Biochemist: The target is NrdH-redoxin from Micromonospora, with this sequence: MTAKNLSHHDALVVYGTGWCPDVRRSRALLDRAGIAYTYVDLDEDEAATELVRRLQRGRRRIPTLLWPDGSLLVEPTDDQLRAHLNSCGDIGTRR

The starting minibinder is: MTVREFFRAIARETRRRLGLSPDWREEREEVRFRGRRVRALHIVSPDGRRHFRFLAEADGDEVVLALEAQASGVSDEEERILEEIFRRVAAQ

Structural biologist: Every structure and binding effect here is a computer prediction, not a measurement.

Biochemist: Tell me what the binder change Arg34→Lys does to affinity for the target.

Structural biologist: It leaves predicted affinity about level, so the starting design remains our reference. Like arginine, lysine in this loop hydrogen-bonds to the target's Thr49 and the backbone of Leu42 and Asp43. It also lies against target Glu46 and now Asp45. Either long, positive side chain seems to suit this acidic patch.

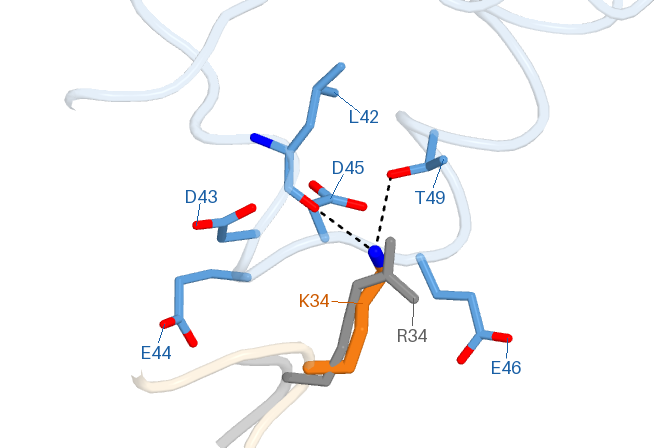
Arg34→Lys, with the old side chain gray, the new one orange, and target residues including Leu42, Asp43, Glu46 and Thr49 blue. Throughout, dashed lines are the polar contacts of just the one model drawn; some don't hold up in repeat predictions, and the text doesn't count them.

Biochemist: Does Ser72→Trp improve complementarity at the interface?

Structural biologist: No, predicted binding worsens. The serine, on strand 4, rests against the target's Trp19. A bulky indole may not fit there, but the variant can't be placed reliably on the target, so its contacts are unknown.

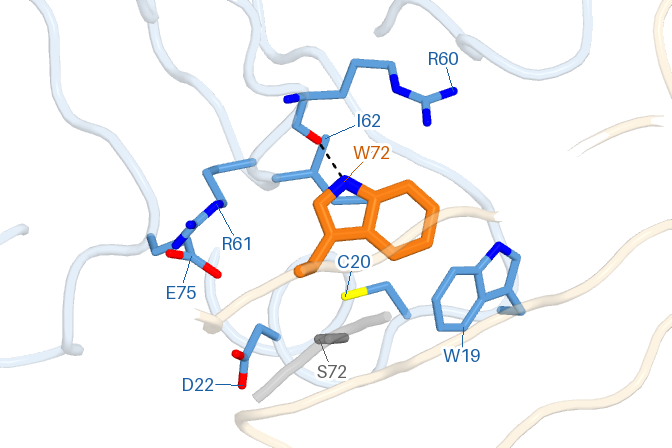
Ser72→Trp near target Trp19, Asp22, Arg61 and Ile62.

Biochemist: Would the binder bind better or worse after Phe33→Leu/Ala69→Pro?

Structural biologist: Worse, by the prediction. Phe33 on strand 1 leans on target Asp43, while Ala69 on strand 4 only grazes target Arg60. No dependable arrangement emerges for the variant. Proline lacks the backbone hydrogen used in strand pairing and could disturb the sheet, but this trial can't separate that from losing the aromatic ring.

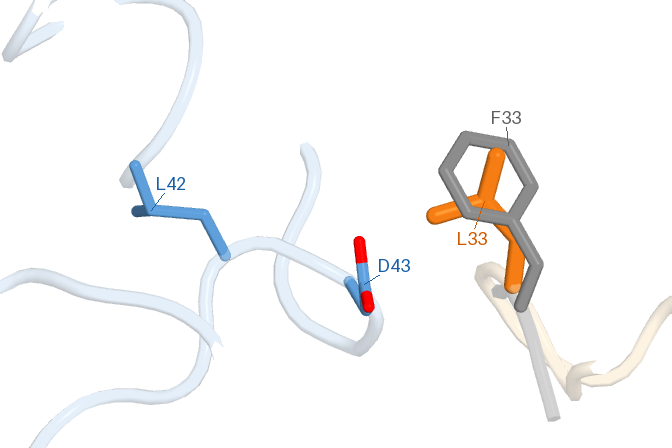
Phe33→Leu beside target Leu42 and Asp43.

Biochemist: Is binding gained or reduced with Phe33→Asn/Asp76→Trp?

Structural biologist: Greatly reduced, as modelled. In the reference, Phe33 meets target Asp43, and Asp76 on helix 2 forms salt bridges with target Arg59 and Arg61. The variant's position is uncertain, but asparagine offers less packing surface and tryptophan has no negative charge, so either could contribute.

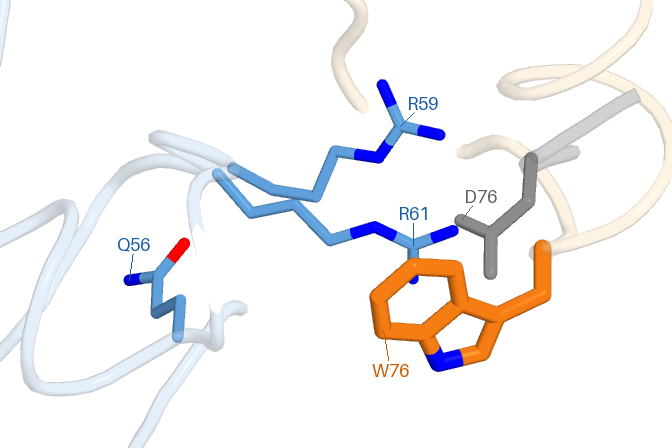
Asp76→Trp with target Gln56, Arg59 and Arg61.

Biochemist: Is the Glu68→Asp variant a stronger or weaker binder than the reference?

Structural biologist: Much stronger in the prediction, and it becomes the reference. This strand 4 residue keeps its salt bridge to target Arg60 with a side chain one carbon shorter. The binder's Ala69 backbone now hydrogen-bonds to that arginine too, and binder Arg34 adds a hydrogen bond to the target's Asp43 backbone and contact with Glu44. The shorter acid may let the strand settle closer.

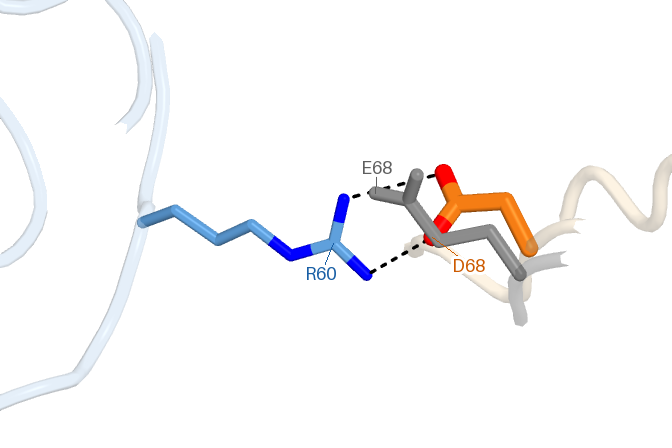
Glu68→Asp beside target Arg60.

Biochemist: Assume Val74→Glu is introduced. Is binding predicted to drop?

Structural biologist: Yes, it's predicted to drop. This loop position keeps its backbone hydrogen bond to target Arg61, and glutamate adds packing there. Binder Gly73 and Glu79 also gain interactions, with target Asp22 and Arg60 respectively. However, hydrogen bonds disappear between binder Gln70 and the target's Arg60 backbone, and between binder Ser72 and target Asp22, while binder Asp76 stops packing against target Arg59. An attractive local contact apparently comes at its neighbours' expense.

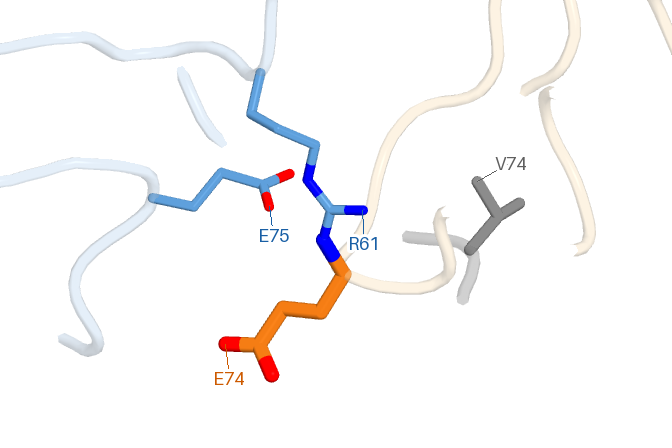
Val74→Glu near target Arg61 and Glu75, with the old binder superimposed on the new pose.

Biochemist: Tell me what Arg32→Tyr/Glu79→Pro does to affinity.

Structural biologist: It lowers computed affinity sharply. Position 32 on strand 1 only brushes target Asp43 and Glu44 with either residue. On helix 2, Glu79's salt bridge to target Arg61 gives way to a proline with no lasting contact. Binder Glu83 picks up a salt bridge to target Arg60, but binder Ser72 loses its hydrogen bond to target Asp22. Lost charge and a distorted helix are plausible causes, though neither change is tested alone.

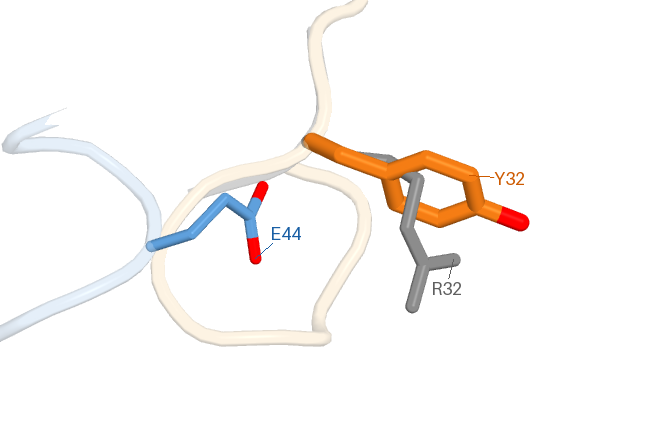
Arg32→Tyr beside target Glu44.

Biochemist: Does Arg34→Asn/Gln70→Val improve the fit to the target?

Structural biologist: No, modelled binding is far worse. Arg34 normally anchors its loop to the target's Leu42, Asp43, Glu44, Glu46 and Thr49. Gln70, on strand 4, lies against target Trp19 and Arg60 and hydrogen-bonds to the latter's backbone. Both replacements are shorter and may fail to reach, but the modelled complex is too uncertain to tell.

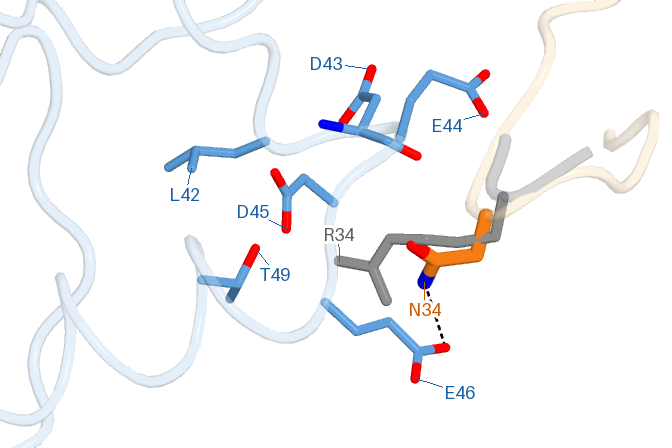
Arg34→Asn with the target's Leu42 through Glu46 and Thr49.

Biochemist: Would binding be better or worse after Arg32→Lys/His51→Trp?

Structural biologist: It's expected to be much worse. Position 32 stays at the fringe. His51 on strand 3 touches target Trp19 and Pro21 and hydrogen-bonds to the Trp19 backbone. Tryptophan loses that bond and sits against target Trp19, Cys20 and Ile62. Binder Gln70 and Ser72 both come away from Trp19, and Ser72 trades its hydrogen bond to target Asp22 for others to Glu75 and the Ile62 backbone. The larger ring may be displacing its neighbours, although it isn't tested separately.

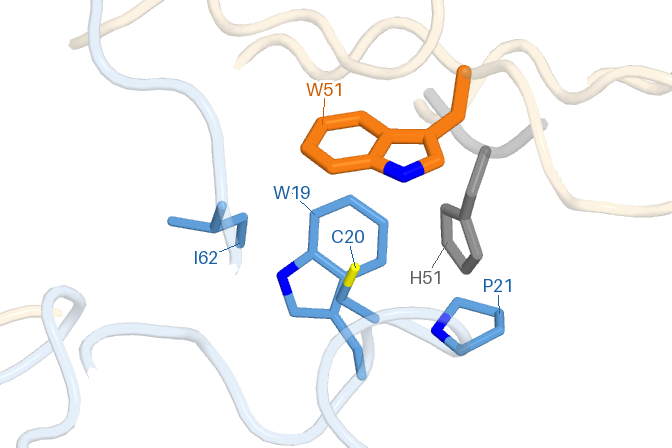
His51→Trp among target Trp19, Cys20, Pro21 and Ile62.

Biochemist: Is binding gained or reduced with Arg32→Lys/Arg50→Pro?

Structural biologist: Gained, according to the prediction, so both changes join Asp68 in the reference. Lys32 now rests against target Glu44, which arginine hardly reached. The binder's Arg34 backbone gains a hydrogen bond to that glutamate, and binder Arg49 forms a salt bridge with target Asp22. Position 50, in a loop, makes no persistent target contact before or after. Proline might stiffen that loop and orient Arg49, but the credit belongs to the pair.

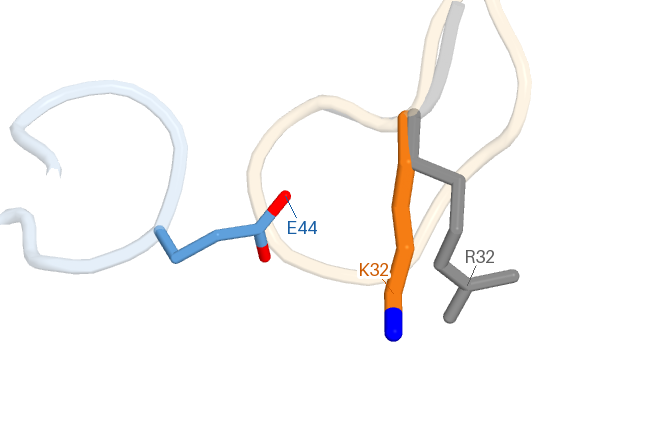
Arg32→Lys beside target Glu44.

Biochemist: Is the Ser75→Ala/Asp76→Lys variant stronger or weaker than the reference?

Structural biologist: Weaker, as computed. The loop residue Ser75 hydrogen-bonds through its backbone to target Arg61, while Asp76 pairs with that arginine's charge and touches target Arg59. Both replacements merely skim Arg61, and the binder's Arg34 backbone loses its bond to target Glu44. Reversing a charge beside arginines looks unfavorable, though alanine may contribute.

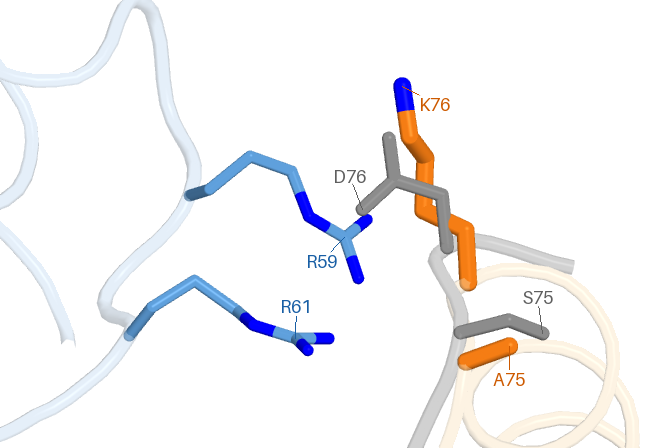
Ser75→Ala/Asp76→Lys near target Arg59 and Arg61.

Biochemist: Assume Asp76→Lys is introduced alone. Is binding predicted to drop?

Structural biologist: Yes, this change by itself lowers predicted binding. The salt bridge to target Arg61 is gone, and lysine puts its positive charge against target Arg59, which suggests repulsion. The backbones of binder Ser75 and Arg34 also lose their bonds to target Arg61 and Glu44, respectively, even with the serine retained.

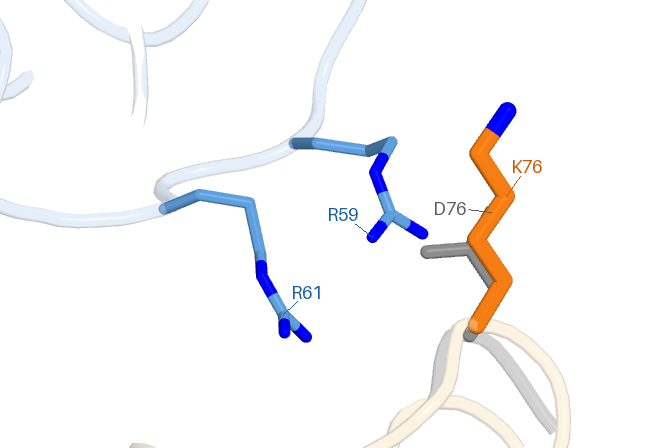
Asp76→Lys with target Arg59 and Arg61.

Biochemist: Tell me what Gln70→Asn does to affinity.

Structural biologist: It lowers predicted affinity. Asparagine still touches target Trp19 and Arg60, but the hydrogen bond to the Arg60 backbone disappears, as does the bond from binder Arg34 to target Glu44. The amide is the same, so being one carbon short is the likely problem.

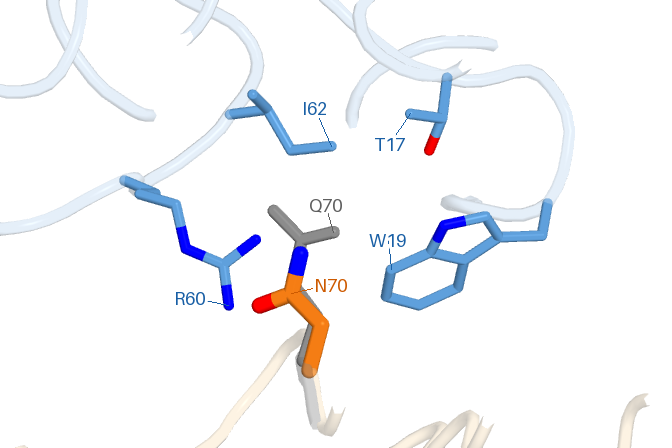
Gln70→Asn among target Thr17, Trp19, Arg60 and Ile62.

Biochemist: Does Ser75→Tyr improve complementarity with the target?

Structural biologist: No, binding is expected to worsen. The backbone hydrogen bond to target Arg61 gives way to a glancing contact. Binder Glu79 loses its salt bridge to target Arg59, and binder Arg34 again loses its bond to target Glu44. The large ring may shift the loop, which would explain a side-chain change breaking a backbone interaction.

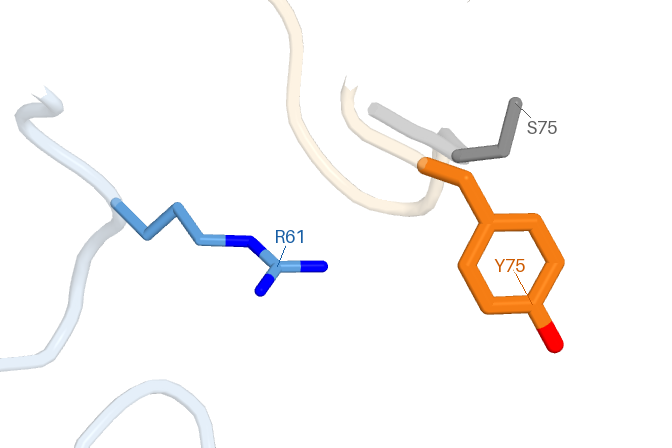
Ser75→Tyr beside target Arg61.

Biochemist: Would the binder do better or worse after Gln70→Val/Asp76→Glu?

Structural biologist: Far worse, in the model. Valine keeps contact with target Trp19 but loses Arg60, and its side chain cannot hydrogen-bond. Glu76 still touches target Arg59, and its salt bridge moves there from Arg61. The backbones of binder Arg34 and Gly35 both release target Glu44. Either change, or both, could be responsible.

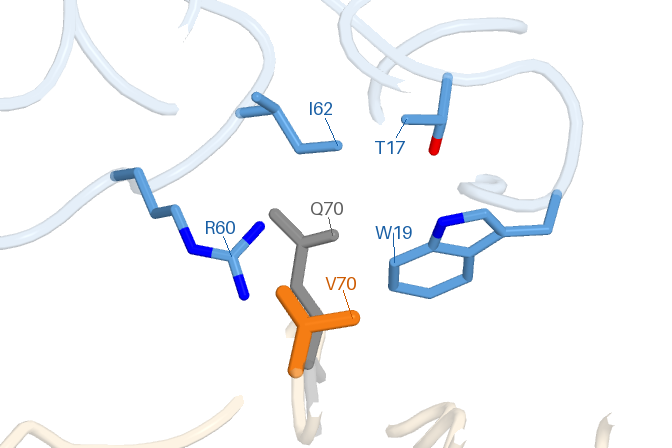
Gln70→Val with target Thr17, Trp19, Arg60 and Ile62.

Biochemist: Is binding gained or reduced with Gln70→Tyr?

Structural biologist: Predicted binding is reduced. Tyrosine spreads across target Trp19, Arg60, Arg61 and Ile62, hydrogen-bonding to the backbone of Ile62 instead of Arg60. Meanwhile binder Ser72 leaves target Trp19, and binder Ser75 and Arg34 lose their bonds to target Arg61 and Glu44. As with asparagine and valine, the bond to the Arg60 backbone is missing, and broader contact doesn't seem to compensate.

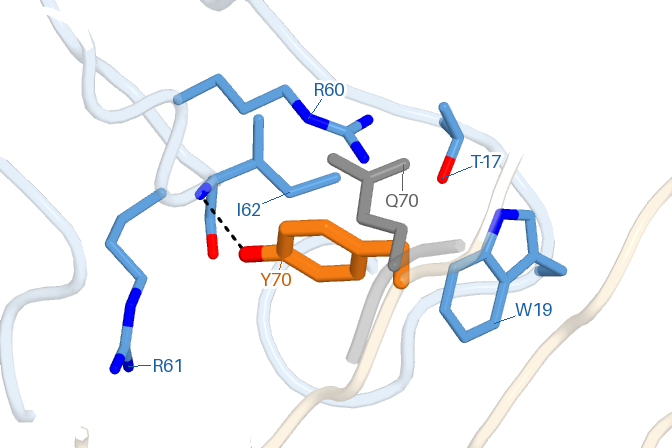
Gln70→Tyr among target Trp19, Arg60, Arg61 and Ile62.

Biochemist: Which design is best overall?

Structural biologist: The one carrying Arg32→Lys/Arg50→Pro/Glu68→Asp, which has a confidently modelled interface and is predicted to bind far better than the start. Its sequence is: MTVREFFRAIARETRRRLGLSPDWREEREEVKFRGRRVRALHIVSPDGRPHFRFLAEADGDEVVLALDAQASGVSDEEERILEEIFRRVAAQ

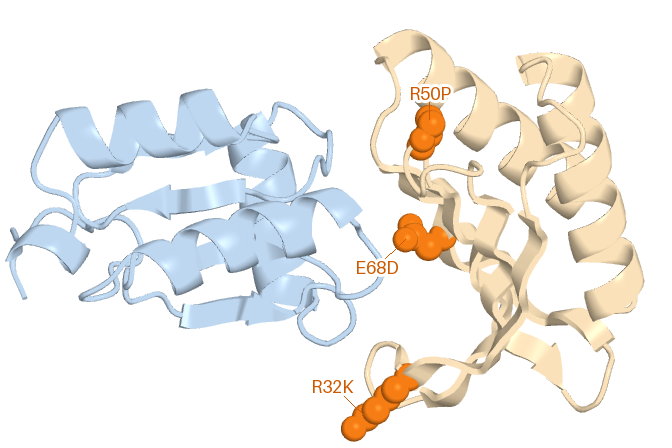
The whole final complex, with the target pale blue, the binder pale orange, and side chains that differ from the start as orange spheres.

Biochemist: What does this target want from a binder?

Structural biologist: The predictions favor acids facing the target's Arg59, Arg60 and Arg61: a short aspartate at binder position 68, along with Asp76 and Glu79. Backbone hydrogen bonds from binder Ala69, Val74 and Ser75 support them.

The target's Trp19 is surrounded by binder His42, His51, Arg53, Gln70 and Ser72. Here the predictions favor a small residue at 72 and glutamine at 70, whose length appears suited to reaching the target's Arg60 backbone.

The target's acidic stretch from Asp43 to Glu46 takes a long positive side chain at binder position 34, arginine or lysine, with Phe33 packing alongside and Arg53 supplying a salt bridge. The binder's Lys32 and Pro50 are favored as a pair.

The predictions argue against a positive charge at binder position 76, glutamate at 74, and large aromatic rings at 70, 72 or 75. Tryptophan at 51 and proline within strand 4 or helix 2 also look risky, though that evidence comes only from paired changes.